Interviewer: The target is sulfurtransferase TusD from Litorivicinus lipolyticus: MKPYSLLISHESDATALDIARAMQATHQGLYRLFFFQAGVSQLNTNCYPTAGQSMAEQWSDFFAATQVDALACVTSALARGVLDTTQATKLGRHPTLCAGAALGGLGQLADAYEHSRVVHIK

The starting antibody Fv is: VH: EVQLVESGGGLVQPGGSLRLSCVASGFDFIIHTMNWVRQAPGKGLEWLSYILQSGSRIYYADSVKGRFTISRDNAKNSMYLQMNSLRAEDTAVYYCVRSGFLFADDRGGVILDSWGQGTLVTVSS VL: DIVMTQSPLSLPVTPGEPASISCRSSQSLLRGGRILLDWYLQKPGQSPQLLIYLASNRASGVPDRFSGSGSGTDFTLKISRVEAEDVGVYYCMQTLGPYTFGQGTRLEIK

Backbone model:
């Protein structure tokens, strides 16, 4: 049976993270987390809540613990100021993408559909 | 039963190249990060590289960065290590190693849960 | 890279006596409520096997005479009563950054 992947397009709640934790606890594991559209904002270290740990910090802790393949759509990310070191340097900005994630393209989303069961969390 | 079988080791001259292979069976290869770890004769363990499930992200130890290239072919349940510009200090047994995941309470972590038998690489004049 | 330093490097022990192995990291291994440190045993002629994960948790099948402890940068593996089957080289390893092992501690029966 194919593993699961998550396509995450909703901004700012812990639903996707809670589902990822639950799926990691199953025997099937996670193939890929792909953050798309508004979902990339969850990985922005400049998004700060009024209290508690940011979503970017929570995701980074999950990525560090699990080493899941976590990618953010490059187009969605650039449009929302979510930048890795390479893109930040090109734009004269500071990196904002949390540790443990990388930028990726729609080809890697297509790869997830080929090799896993993709669940879209809107 | 999890099996990891390395091959491709042998004798090579300094400056030469060698390609190691690891064939996996008994588990779902595409959901596991895979690693290379080496051990020089009479010495300790040295982690070299890992490659995430799809091959999209790769990490190297400083000692081999720029000289070694890890890759995987998920259709063949195989992982590879291309070793270029070999040096005498690269002489070692090379292990193919699977990453696993274990929980302590509600938090988990990555561990190295399955190791092959190793393949010997000797770099000598 | 995170440097892992073990002591002692050689540990001769009389059977039935306790043993203690120290591991020190060059930076804290605490991340997200987890201590990213594992212990492995390589018995003579064998591949390494996991003993302890996340600093203090015994892997499946590991006898309860093995225990791990520590925090931050200082970690200890203890064997309450050494048996002949415990001979081998013990390694600590961190998984916070690019993985690094300690130098290894060779436990021998004297």
């Amino acid at each position: 049976m194919k593993p699961y992947s998550l396509l995450i397009s909703h901004e700012s709640d812990a639903t996707a993270l809670d589902i990822a934790r639950a799926m990691q606890a199953t025997h099937q594991g996670l193939y890929r987390l792909f953050f798309f559209q508004a979902g990339v904002s969850q990985l922005n270290t400049n998004c700060y809540p009024t209290a508690g740990q940011s979503m970017a910090e929570q995701w980074s802790d999950f990525f560090a613990a699990t080493q899941v393949d976590a990618l953010a759509c490059v187009t969605s990310a650039l449009a929302r100021g979510v930048l890795d070191t390479t893109q930040a340097t090109k734009l004269g900005r500071h990196p904002t993408l949390c540790a443990g994630a990388a930028l990726g393209g729609l080809g890697q989303l297509a790869d997830a559909y080929e090799h896993s069961r993709v669940v879209h969390i809107k | 039963e999890v099996q990891l079988v390395e091959s491709g080791g042998g004798l090579v001259q300094p400056g030469g190249s060698l390609r190691l292979s690891c064939v996996a069976s008994g588990f779902d290869f595409i959901i596991h990060t895979m690693n290379w770890v080496r051990q020089a004769p009479g010495k300790g363990l040295e982690w070299l590289s890992y490659i995430l499930q799809s091959g999209s992200r790769i990490y190297y130890a400083d000692s081999v960065k720029g000289r070694f290239t890890i890759s995987r072919d998920n259709a063949k349940n195989s992982m590879y290590l291309q070793m270029n510009s070999l040096r005498a200090e690269d002489t070692a047994v090379y292990y193919c190693v699977r990453s696993g995941f274990l929980f302590a309470d509600d938090r988990g972590g990555v561990i190295l849960d399955s190791w092959g038998q190793g393949t010997l690489v000797t770099v000598s004049s | 890279d995170i440097v892992m330093t073990q002591s002692p490097l050689s540990l001769p022990v009389t059977p039935g006596e306790p043993a203690s192995i120290s591991c020190r990291s060059s930076q804290s291994l605490l991340r997200g409520g987890r201590i990213l440190l594992d212990w492995y045993l390589q018995k003579p002629g064998q591949s390494p096997q996991l003993l302890i994960y996340l600093a203090s948790n015994r892997a499946s099948g590991v006898p309860d005479r093995f225990s791990g402890s520590g925090s931050g940068t200082d970690f200890t593996l203890k064997i309450s009563r050494v048996e002949a089957e415990d001979v081998g080289v013990y390694y600590c390893m961190q998984t916070l950054g690019p993985y690094t092992f300690g130098q290894g501690t060779r436990l021998e029966i004297k």

Designer: All structures and binding effects here come from computation rather than experiment.

Interviewer: Numbering each chain sequentially, with H: for heavy and L: for light, what does H:R57Q + H:F101L do?

Designer: H:Arg57 hydrogen-bonds to the target's Gly100 backbone, and H:Phe101 rests against target Gln24 and Thr66. The modelled interaction gets stronger. H:Leu101 keeps those contacts, while H:Gln57 retains the bond, adds one to target Ala70's backbone and meets Ala102. Glutamine may fit this backbone better, though neither substitution is isolated. This becomes the parent sequence.

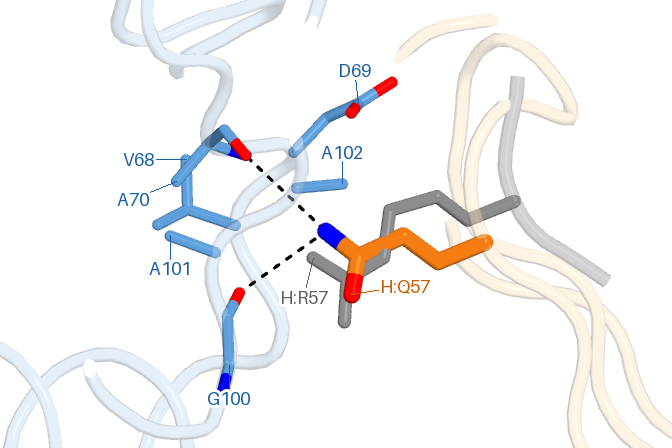
H:R57Q beside target Ala70, Gly100 and Ala102, with the old side chain gray, the new orange and the target blue. These views use one predicted model apiece and draw its polar contacts as dashes; the text follows the consensus of the predictions, so the two can differ.

Interviewer: What about H:S54G, in CDR-H2?

Designer: H:Ser54 touches target Tyr31 and hydrogen-bonds to Arg32 and Asp69. Without its side chain, the modelled interaction gets much stronger. The backbone bond to target Asp69 survives, and H:Gln57 replaces H:Ser56 in bonding to that aspartate. Glycine probably lets the loop settle more comfortably. It joins the parent sequence.

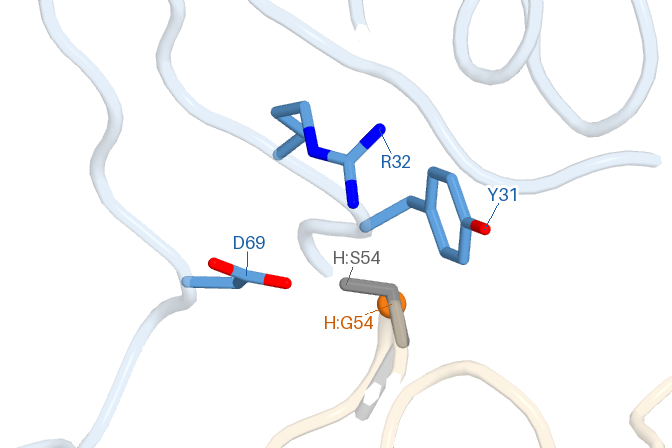
H:S54G with target Tyr31, Arg32 and Asp69.

Interviewer: And H:T33V + H:G108S?

Designer: H:Thr33 hydrogen-bonds to target Gln67, and H:Gly108 grazes Ala65. The modelled interaction is essentially unchanged. Valine keeps the contact without the bond, and serine stays peripheral. H:Gln53 shifts a backbone bond from target Leu30 to Gln67, perhaps compensating. The parent sequence stays.

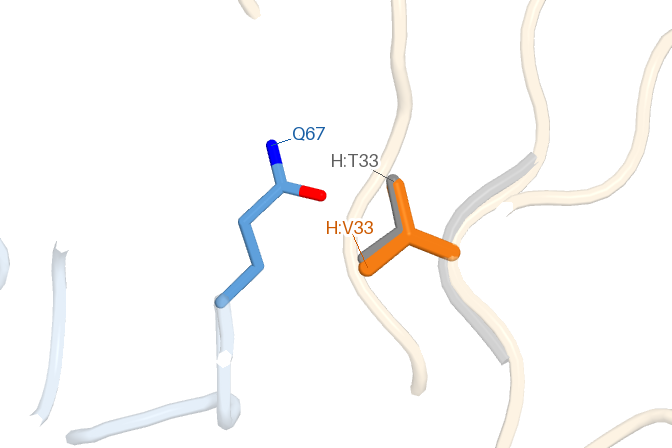
H:T33V with target Gln67.

Interviewer: How does H:I31T fare?

Designer: H:Ile31, in CDR-H1, lies against target Pro3 and Gly29. This mutant weakens the modelled interaction. Threonine reaches only Pro3, and H:Gln53 loses packing against target Val68 and Asp69. The spot seems to prefer a larger nonpolar group.

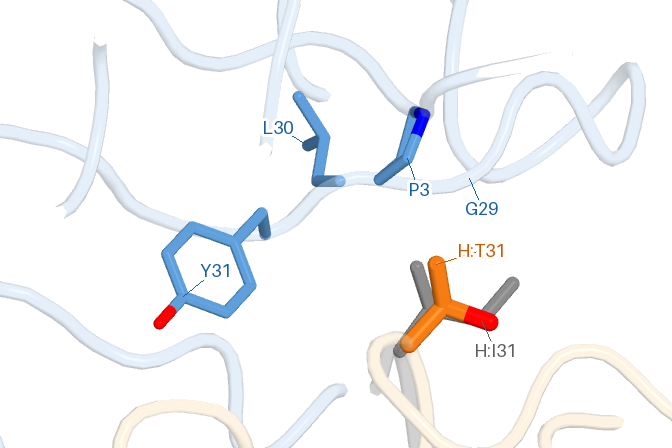
H:I31T with target Pro3 and Gly29.

Interviewer: Next door, what of H:I30M, combined with H:F103L?

Designer: H:Ile30 contacts target Pro3 and Tyr31, while H:Phe103 covers helical Gln24 and Ala25. The modelled interaction gets weaker. Methionine keeps its neighbours and adds target His115, but leucine finds no lasting contact. Losing the ring's reach is the likelier cause.

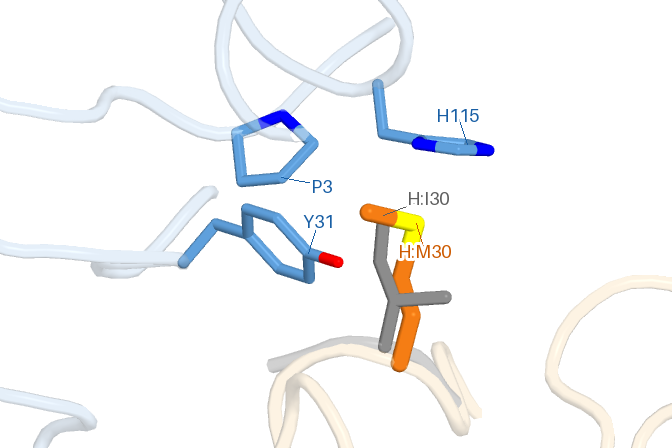
H:I30M with target Pro3, Tyr31 and His115.

Interviewer: What happens with H:Y50E + H:G55I?

Designer: H:Tyr50 only brushes target Gln67, as H:Gly55 does Asp69. The modelled interaction becomes far weaker, and no reliable pose emerges to show new contacts. Isoleucine might distort the CDR-H2 turn, or glutamate might bury a charge.

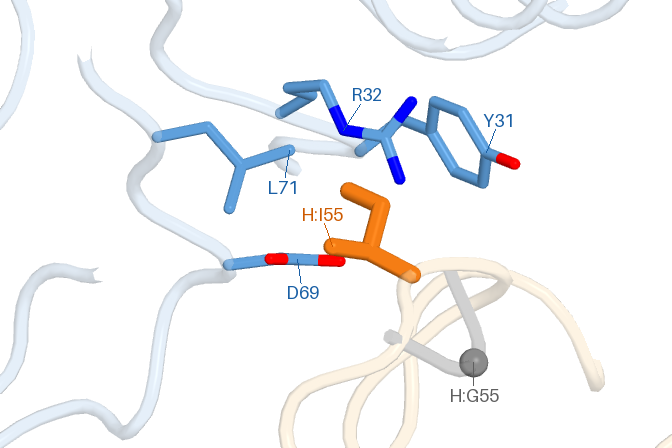
H:G55I, laid onto the parent sequence's pose, near target Tyr31, Arg32, Asp69 and Leu71.

Interviewer: And H:R107I, in CDR-H3?

Designer: H:Arg107 has no persistent target contact. The modelled interaction comes out weaker. Isoleucine has none either, while H:Leu101 leaves target Thr66 and L:Arg31 loses its bond to Ser60. Local contacts don't explain this; the loop's shape may change.

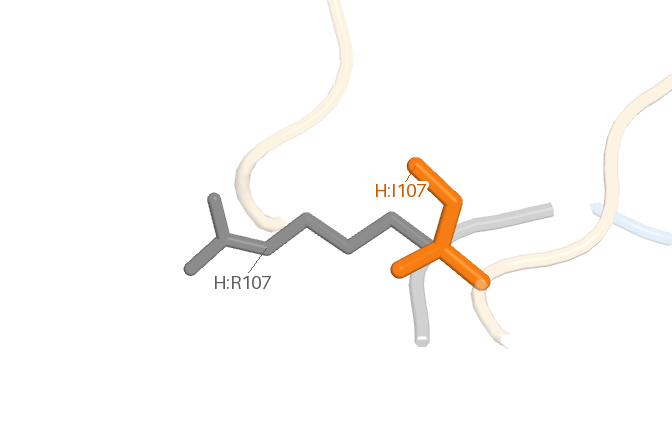
H:R107I, with no target residue near enough to draw.

Interviewer: What does H:S99D do?

Designer: H:Ser99 sits at the base of CDR-H3, just reaching target Gln67. The modelled interaction weakens sharply. Aspartate gets no closer, and Gln67 loses its packing with H:Thr33 and its bond to L:Tyr99. A charge probably upsets this polar site.

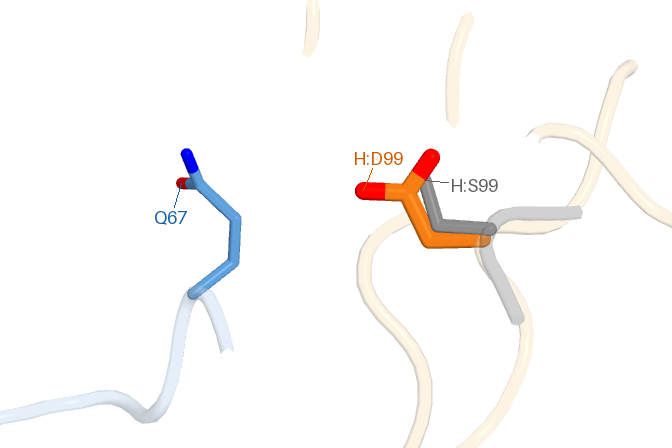
H:S99D with target Gln67.

Interviewer: How about H:S56T + L:G32S?

Designer: H:Ser56 skims target Arg32, Asp69, Leu71 and Gln108, and L:Gly32 skims Asp61. Together they strengthen the modelled interaction. Threonine settles against Gln108, and serine hydrogen-bonds to Asp61. Each small addition plausibly turns a near miss into a contact, though their shares are unknown. Both enter the parent sequence.

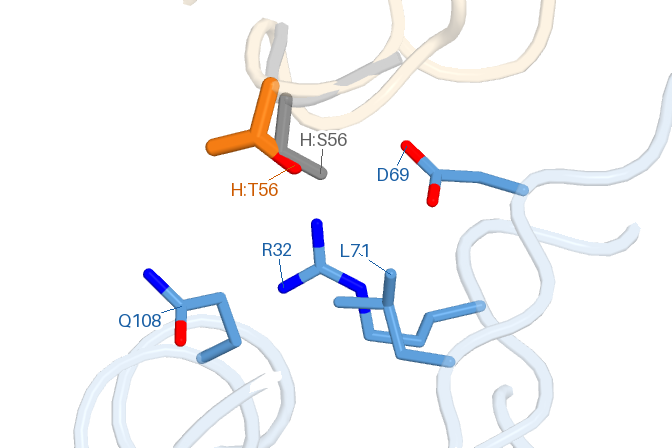
H:S56T with target Arg32, Asp69, Leu71 and Gln108.

Interviewer: And H:D28M + H:T33V?

Designer: H:Asp28 lies loosely by target Met1 and Pro3, and H:Thr33 bonds to Gln67. The modelled interaction is much weaker. Methionine gains contact with Pro3, while valine again gives up the bond. Since valine was tolerated earlier, I suspect the loss of aspartate, which may support CDR-H1's shape.

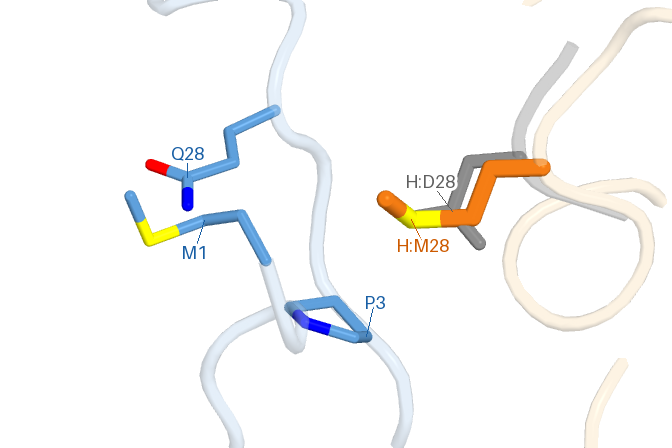
H:D28M with target Met1, Pro3 and Gln28.

Interviewer: What follows from H:S99Y + H:F103K?

Designer: H:Ser99 is at the fringe of target Gln67, and H:Phe103 covers Gln24 and Ala25. A large weakening of the modelled interaction follows. Tyrosine presses on Gln67, apparently displacing H:Thr33 toward its backbone, and lysine merely grazes target His27. Crowding and the missing ring could both contribute.

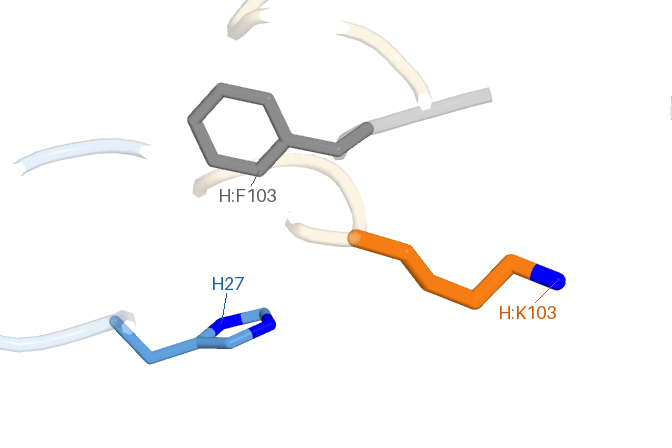
H:F103K near target His27, with the old binder laid onto the new pose.

Interviewer: What does H:T33V + H:G108S do in the current parent sequence?

Designer: H:Thr33 still bonds to target Gln67, with H:Gly108 just beside Ala65. The modelled interaction holds about level. Valine keeps only the packing, serine has no stable contact, and H:Leu102 takes over target Thr66 from H:Leu101 and H:Val110. These exchanges seem to balance, and neither substitution is kept.

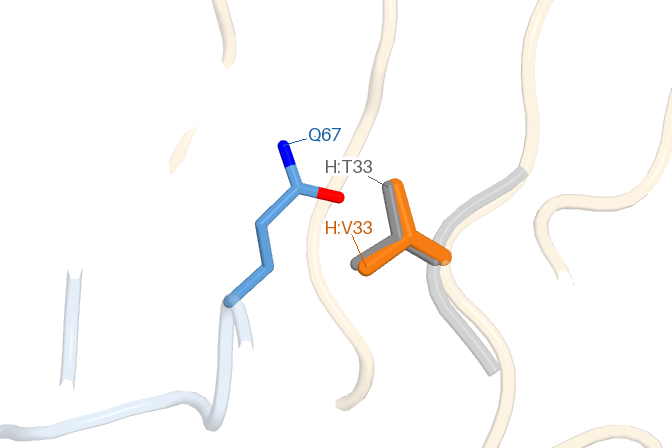
H:T33V with target Gln67.

Interviewer: And H:L52Q + H:L101D?

Designer: H:Leu52 leans on target Asp69, and H:Leu101 on Thr66. Here the modelled interaction gets much weaker. Glutamine bonds to the backbone of target Gln67 and Val68, but aspartate makes only glancing contacts, and H:Thr33 loses its Gln67 bond. The new bonds probably cannot repay the lost nonpolar packing.

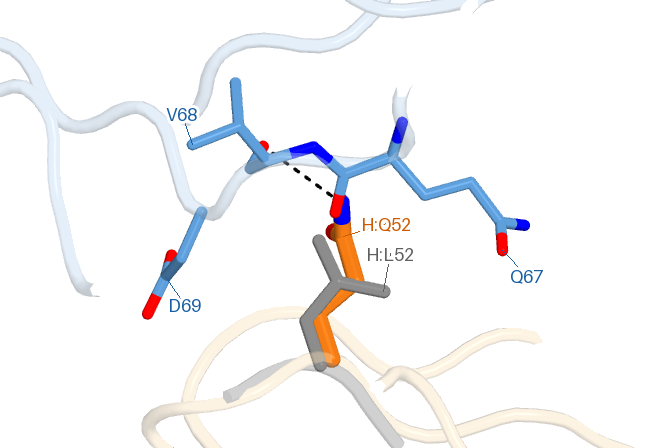
H:L52Q with target Gln67, Val68 and Asp69.

Interviewer: What about H:G108S + L:N57Y?

Designer: H:Gly108 grazes target Ala65, while L:Asn57, in CDR-L2, stays clear of the target. The modelled interaction hardly moves. Serine bonds to Ala65's backbone, and tyrosine remains out of contact. Neither is adopted.

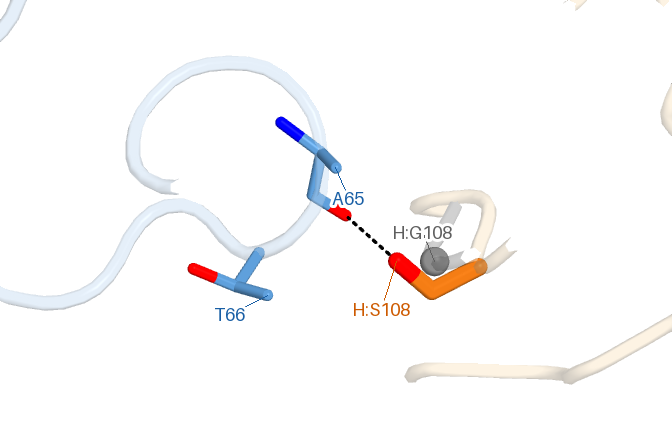
H:G108S with target Ala65 and Thr66.

Interviewer: And H:G108S alone?

Designer: From the same light touch on target Ala65, the modelled interaction stays much the same. The backbone bond forms again, but perhaps merely replaces one to water. Glycine stays.

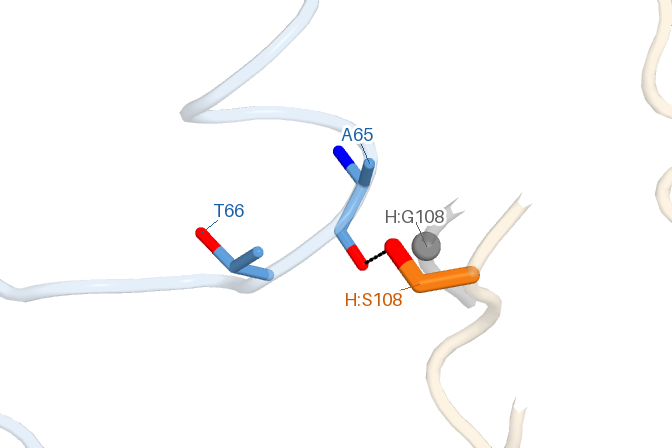
H:G108S alone, beside target Ala65 and Thr66.

Interviewer: How does H:Q57E + H:L101I turn out?

Designer: H:Gln57 bonds to target Asp69 and Ala70's backbone and touches Leu71 and Ala102; H:Leu101 meets Thr66. This mutant's modelled interaction is far weaker. Glutamate holds only Ala102, and isoleucine sits loosely. Glutamate lacks glutamine's hydrogen-bond donor and likely repels Asp69, though isoleucine's branching may also matter.

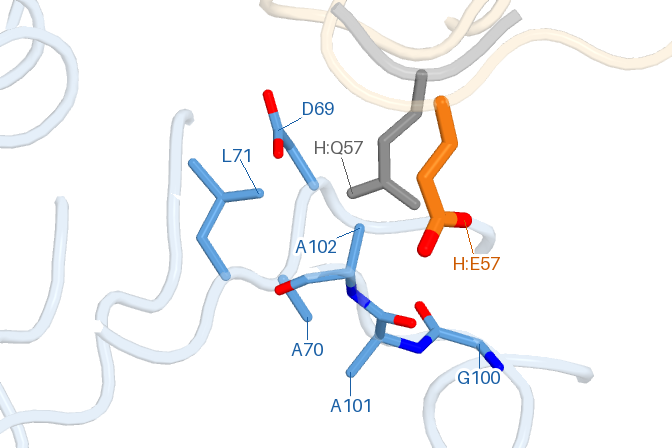
H:Q57E with target Asp69, Ala70, Leu71 and Ala102.

Interviewer: Which design comes out best overall?

Designer: The one carrying H:S54G + H:S56T + H:R57Q + H:F101L + L:G32S, with a confident pose and a much stronger modelled interaction than the start: VH: EVQLVESGGGLVQPGGSLRLSCVASGFDFIIHTMNWVRQAPGKGLEWLSYILQGGTQIYYADSVKGRFTISRDNAKNSMYLQMNSLRAEDTAVYYCVRSGLLFADDRGGVILDSWGQGTLVTVSS VL: DIVMTQSPLSLPVTPGEPASISCRSSQSLLRSGRILLDWYLQKPGQSPQLLIYLASNRASGVPDRFSGSGSGTDFTLKISRVEAEDVGVYYCMQTLGPYTFGQGTRLEIK

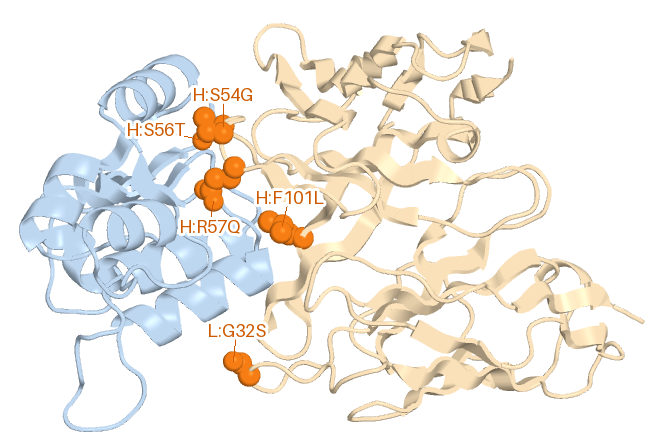
The final complex, target pale blue and binder pale orange, with side chains that differ from the start as orange spheres.

Interviewer: So what does this target want from a binder?

Designer: Around target Asp69, the predictions favor glycine at H:54, the clearest single gain, and neutral glutamines at H:53 and H:57 bonding to exposed backbone. Target Gln67 suits H:Thr33 and L:Tyr99, with a small, uncharged H:Ser99 alongside.

They also favor nonpolar packing: H:Ile30 and H:Ile31 at target Pro3, H:Leu52 at Asp69, H:Leu101 and H:Val110 at Thr66, and aromatic H:Phe103 at Gln24 and Ala25. At the edges, H:Thr56 meets target Gln108, while L:Arg31 and L:Ser32 offer a positive charge and a hydroxyl to Asp61.

They disfavor new acids near target Gln67 and Asp69, and probably bulk at H:55 or H:99, although much of that evidence comes from paired substitutions. Even H:Arg107, with no steady contact, is best left alone, and an extra hydrogen bond need not improve predicted binding.